# Side chains at the interface of a minibinder and a DUF98 protein

The target was a DUF98 domain-containing protein from Nitrosopumilales.

Target sequence: MSISKLDENDIFLKKILDAPLGQVVTVLGENLNCKICIDLIEQNTPKPGTKFERKIVVSADGLPIIRAIIKFDRNQLPDLVVNELLQKRSLVGTILNRYSILNDKKVISANFDKSGKIFYRVYEIQSHGKILFEIEEEIKLDHLDLIRKKYYL

Starting binder sequence: SPLTNAEKASRLDWFLDAIGHHLVNSLGYSEADAARVTDDARAEYAEAIKGMTKEEFLDFLFGLSGRFQ

All structures and outcomes here were computed, and none was measured in an experiment.

## Helix 3 and the target's strands

The short version for F62W: likely much better binding than the starting design, according to the prediction. In the binder's third helix, F62 lay against target residues P64, I65, I66, R67, E138 and K140, and tryptophan kept the same neighbours. Its larger ring system probably covered more of this surface, where even the charged residues offer nonpolar stretches of side chain. This variant became the parent, the design on which further mutations were made.

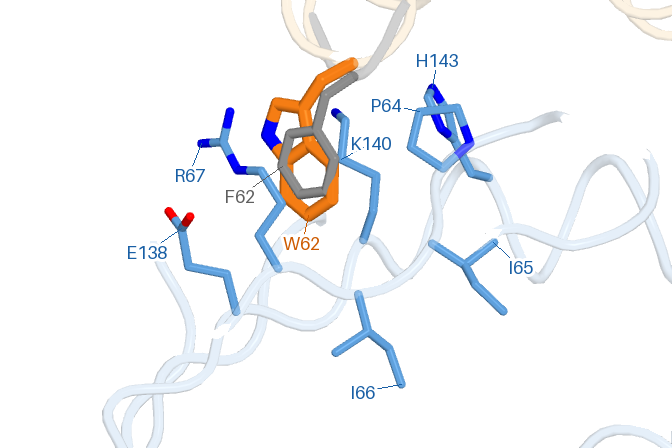
F62W, with the old side chain in gray, the new one in orange and target residues in blue, including P64, I65, I66, R67, E138 and K140. Here and below, any dashes link polar atoms that lie close in one sampled model; the text counts only contacts that most of the models share.

Once R11H and L58P were made, the binder was predicted to grip the target far more loosely than the parent did. R11, in helix 1, had touched target G62, and L58, in helix 3, had rested on target V57. The variant could not be placed reliably on the target. Proline lacks the backbone NH needed for helical hydrogen bonding, which makes L58P a plausible cause, though it was not tested alone. Both mutations were dropped.

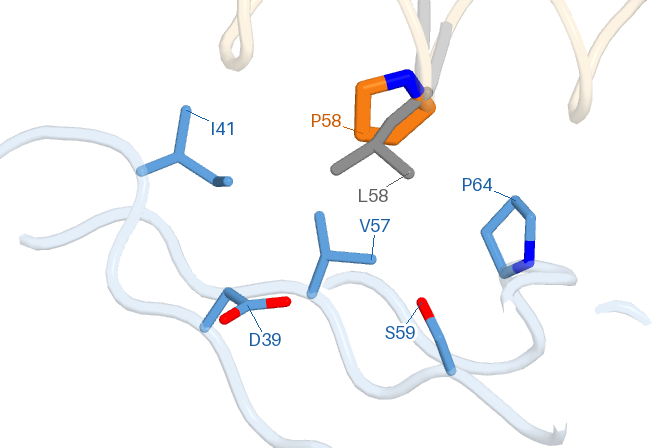
L58P beside target D39, I41, V57, S59 and P64.

## Helix 1 and the target's loop and helix

The W14Q, H22Y and N25D variant gained a great deal of predicted affinity. W14 had reached target D61, L63, I147, K150 and Y151, whereas the smaller glutamine touched only D61 and G62 in the target's loop. Y22 kept the histidine's contact with target L146 and added target M1. N25 had grazed target L153, and D25 had no stable partner.

Elsewhere, binder R11 replaced binder K54 in a salt bridge with target D39, and binder A18 met target L63. Removing the bulky tryptophan may have let helix 1 settle better, but no single mutation could be credited. All three were carried into the new parent.

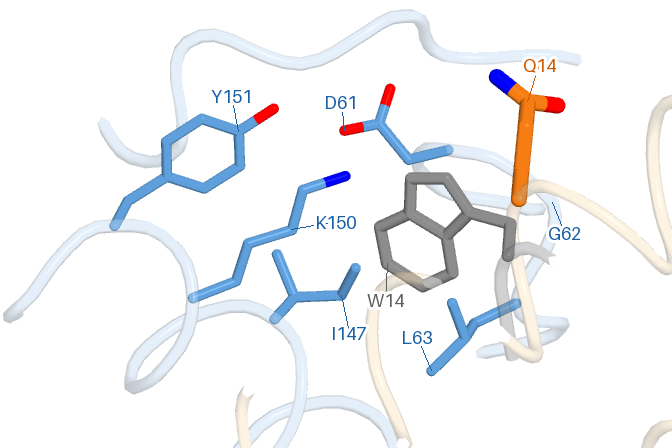
W14Q among target D61, G62, L63, I147, K150 and Y151.

## Binder positions 15, 55 and 62

For F15H, E55V and W62M together, the prediction was much worse binding. In the parent, F15 touched target L63 and H143, E55 formed a salt bridge with target K55, and W62 covered the surface around target P64 to R67. No dependable arrangement of the complex emerged for the variant. Making one ring more polar, removing a charge and losing the largest ring may each have hurt. The parent was retained.

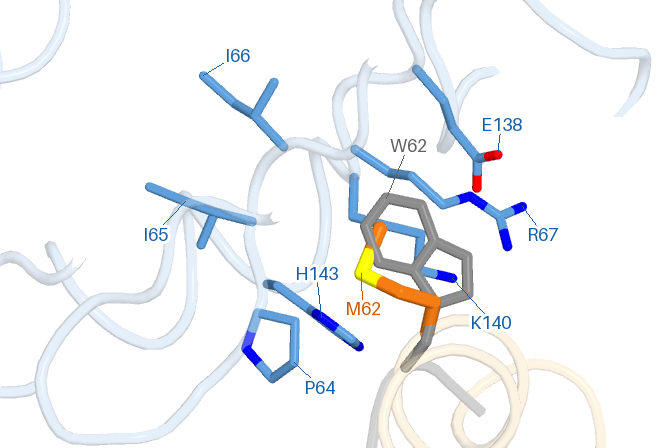
W62M against target P64 to R67, E138, K140 and H143.

With F15I, E55F and W62T in place, the binder was expected to hold the target far more loosely than the parent did. Its position was again too uncertain for new contacts to be read. Isoleucine and threonine offer no flat ring, and both branch close to the backbone, while phenylalanine cannot pair with the charge of target K55. These possible costs could not be separated, and the variant was discarded.

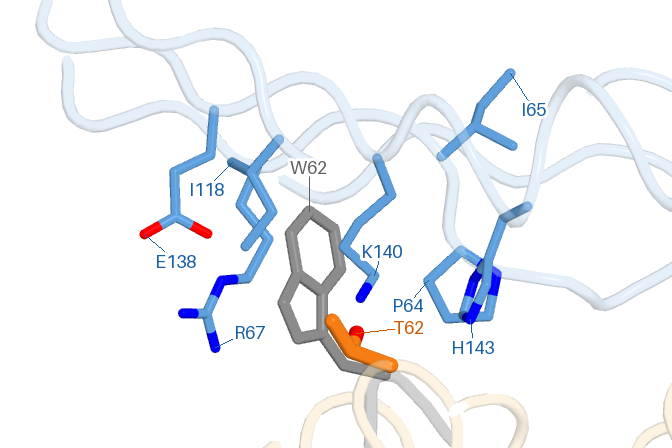
W62T near target P64, I65, R67, I118, E138 and K140.

## The surface around target L63 and H143

The F15Y and A18V variant gained predicted affinity. Y15 preserved the phenylalanine's contacts with target L63 and H143, added G62 and P64, and formed a hydrogen bond to H143. Where A18 had reached only target L63, valine also met L146 and I147. Both changes made chemical sense, since tyrosine adds a polar group while keeping the ring, and valine offers more nonpolar surface to a hydrophobic patch. Their separate shares were unknown, and both passed into the new parent.

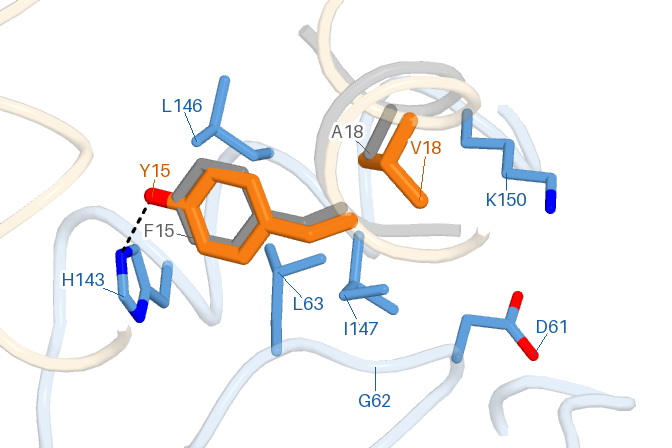
F15Y and A18V with target G62, L63, H143, L146 and I147.

In brief, Y15Q with D17L was computed to bind worse. Q15 still touched target L63 and made a hydrogen bond to the backbone of G62, but it lost P64 and H143. L17 gave up the aspartate's salt bridge with target K150 and found no lasting contact in return. The new hydrogen bond apparently did not make up for the combined losses, and neither mutation was kept.

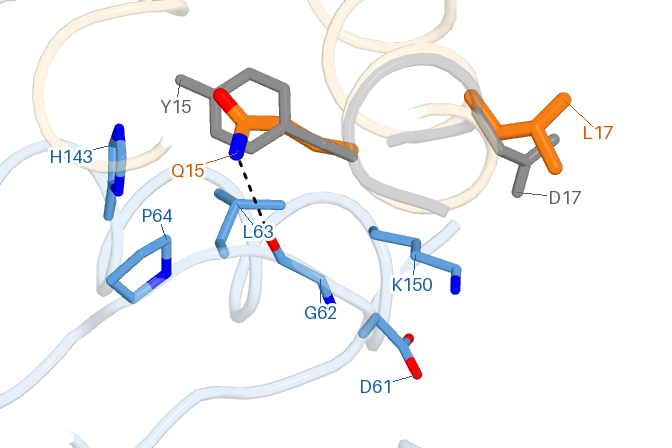
Y15Q and D17L with target G62, L63, P64, H143 and K150.

Once Y15E was made on its own, the modelled grip was looser than the parent's. Glutamate retained only target L63, losing G62, P64 and the hydrogen bond to H143. This variant isolated position 15 and suggested that a charged, flexible side chain was a poor substitute for a ring on this largely nonpolar surface. Y15 stayed.

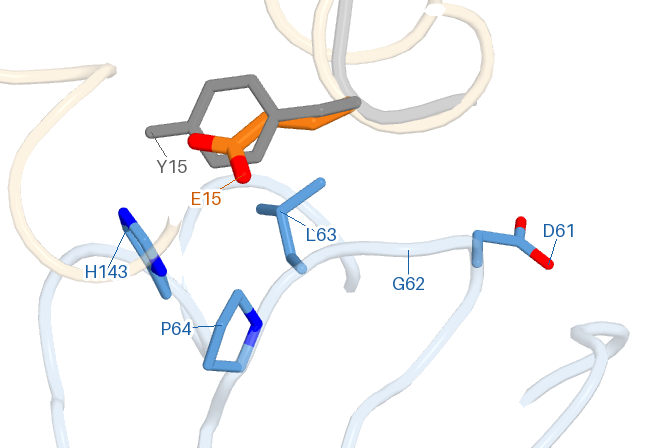
Y15E beside target D61, G62, L63, P64 and H143.

The R11A, Y15L and E55D variant suffered a large loss of predicted affinity. A11 only brushed target G62, whereas arginine had touched C37 and paired with D39. L15 reached only target L63. D55 kept both the contact with target I41 and the salt bridge with target K55, so the first two mutations seemed the likelier causes. Binder V18 also lost target L63 and I147, suggesting a wider loosening of helix 1. The parent was unchanged.

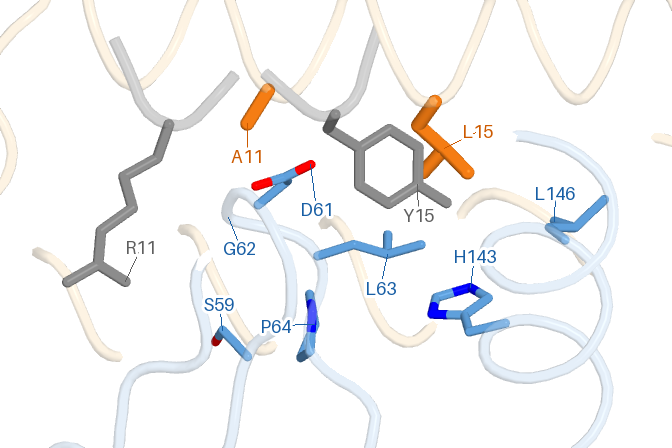
Y15L and R11A with target residues including G62, L63, P64 and H143.

## The target strand around D39

The forecast for R11I with L64F was worse binding. I11 touched target G62 in place of C37 and D39. In helix 3, L64 had no consistent partner, and phenylalanine only skimmed target H143. The binder shifted, with Y15 losing its hydrogen bond to target H143 and moving toward A60, I147 and K150. Either mutation could have prompted that movement, and both were set aside.

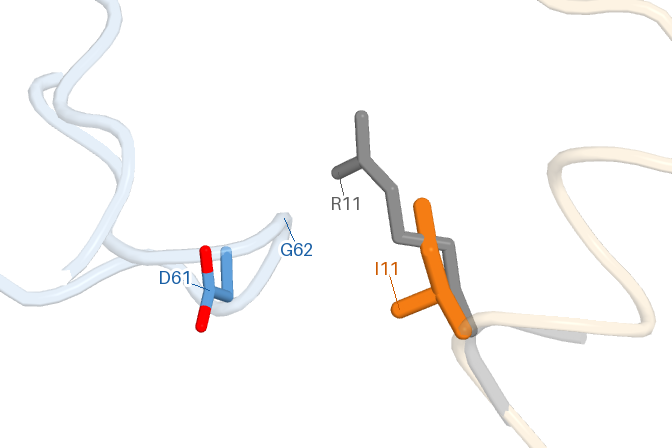
R11I near target D61 and G62, with the old binder superimposed on the new pose.

Once K54E was made in helix 3, the binder was predicted to grip about as tightly as the parent. Lysine had touched target D39 and I41 and formed a hydrogen bond to the backbone of L40. Glutamate lost these contacts and put a negative charge near D39. Binder L58 picked up target I41, but the contacts did not really explain why the charge reversal was tolerated. The parent kept K54.

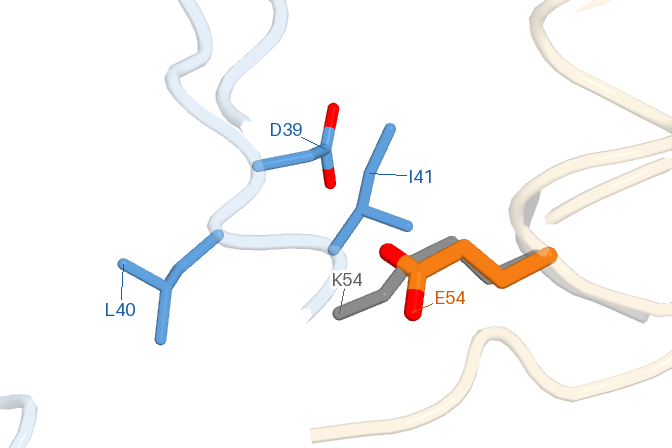
K54E next to target D39, L40 and I41.

The R11V and Y22V variant roughly kept its predicted affinity. V11 exchanged target C37 and D39 for G62, and V22 touched target K149 where tyrosine had met L146. Binder Y15 lost its hydrogen bond to target H143 but found the backbone of A60, while binder Q14 gained a hydrogen bond to target K150. The new interactions may have balanced the lost ones. Neither mutation was carried forward.

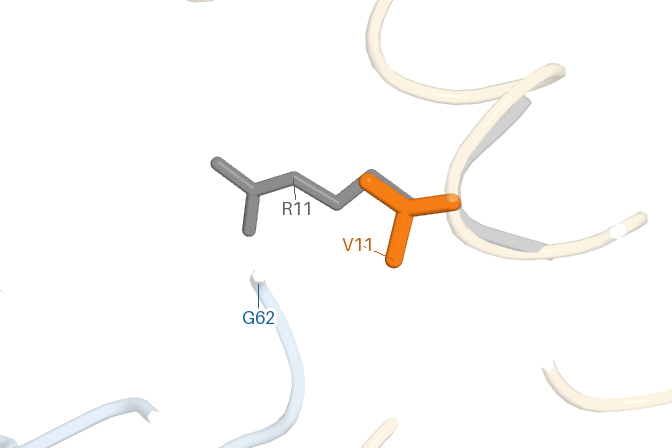
R11V beside target G62, with the old binder superimposed on the new pose.

The short version for S10A, R11I and L58F: no appreciable change in predicted binding. Position 10 had no steady partner before or after, and I11 again traded target C37 and D39 for G62. F58 kept the leucine's contacts with target D39 and V57 and added I41, while binder K54 took up a salt bridge with D39. Those gains may have offset the loss of arginine, or the arginine may have contributed little. The parent remained in place.

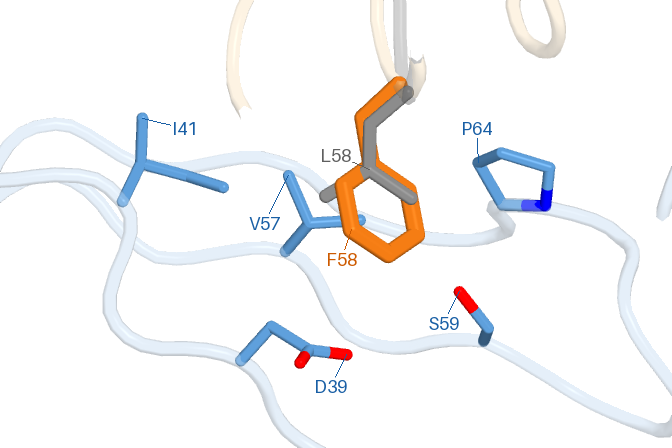
L58F against target D39, I41, V57, S59 and P64.

## Polar contacts at target Y152, K150 and D39

With D25N, the binder was expected to hold on about as tightly as the parent. Returning to the starting asparagine removed a hydrogen bond to target Y152 and supplied no replacement. That bond was probably worth little, as is common when water can satisfy both partners. The result also suggested that N25D had not driven the earlier gain made alongside W14Q and H22Y. D25 was retained.

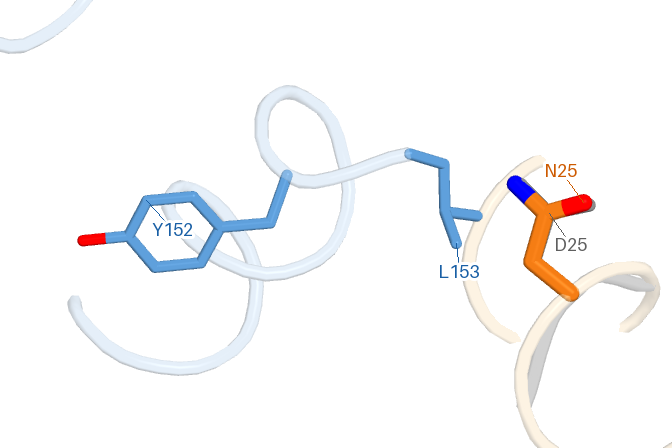
D25N near target Y152 and L153.

The D17Y variant kept about the same computed affinity. Aspartate had formed a salt bridge with target K150, which tyrosine only grazed, so this charge pair appeared dispensable. By inference, the earlier loss with Y15Q and D17L owed more to position 15, although leucine was never tested alone at 17. The mutation was not adopted.

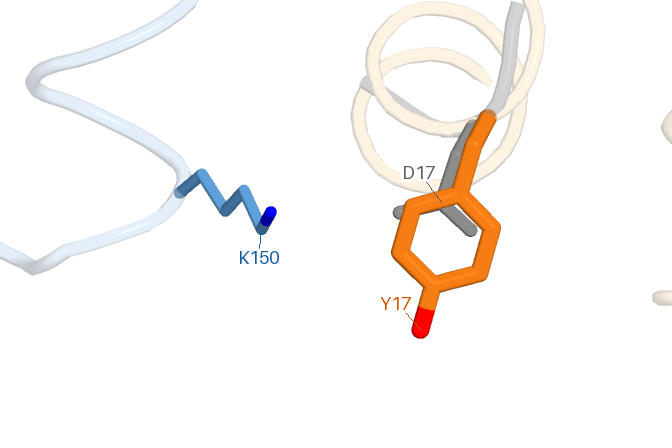
D17Y beside target K150.

For R11I, D25T and L58F, the prediction was essentially unchanged binding. I11 met target G62 in place of C37 and D39, T25 lost the hydrogen bond to target Y152, and F58 added target I41. Binder K54 again paired with target D39, while binder D17 lost its salt bridge with target K150. The variant was not kept. R11I had now been tolerated twice, which pointed toward L64F in the earlier loss, unless L58F was compensating in both cases.

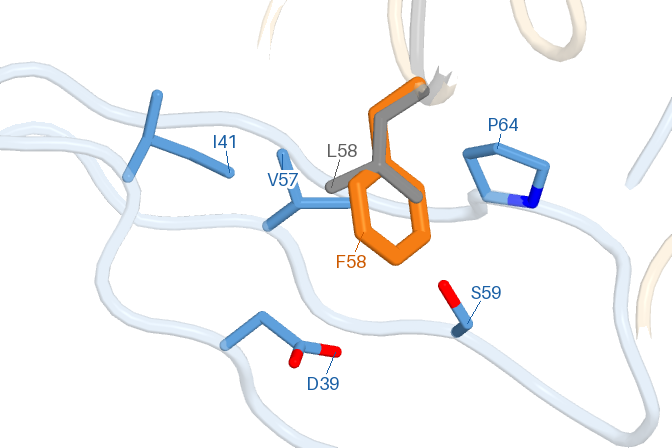
L58F among target D39, I41, V57, S59 and P64.

## The whole interface

The best design overall carried W14Q, F15Y, A18V, H22Y, N25D and F62W. It was predicted to bind far better than the starting design, and its interface was modelled with confidence.

Final binder sequence: SPLTNAEKASRLDQYLDVIGHYLVDSLGYSEADAARVTDDARAEYAEAIKGMTKEEFLDFLWGLSGRFQ

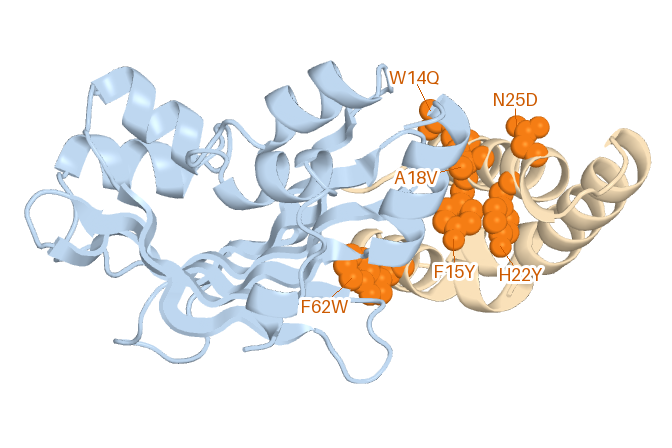
The final complex, with the target in pale blue, the binder in pale orange and the side chains that differ from the start as orange spheres.

The predictions favored an aromatic anchor on each contacting helix of the binder. At position 62, tryptophan covered target P64 to R67, I118, E138 and K140, and it gave the only large gain traced to a single mutation. At position 15, tyrosine lay along target G62 to P64 and formed a hydrogen bond to H143. It was favored together with a compact hydrophobic residue, valine, at 18, facing target L63, L146 and I147. Glutamine at 14 and tyrosine at 22 belonged to a favorable combination, though neither was isolated. At 58, over target V57, leucine served well and phenylalanine was tolerated.

Several polar contacts mattered less: binder positions 17, 25 and 54 each accepted a substitution, and R11 could be replaced in some combinations. The changes to avoid, on these predictions, were loss of the ring at 15 and, with less certainty because other mutations accompanied them, a nonaromatic residue at 62, proline at 58 and phenylalanine at 64.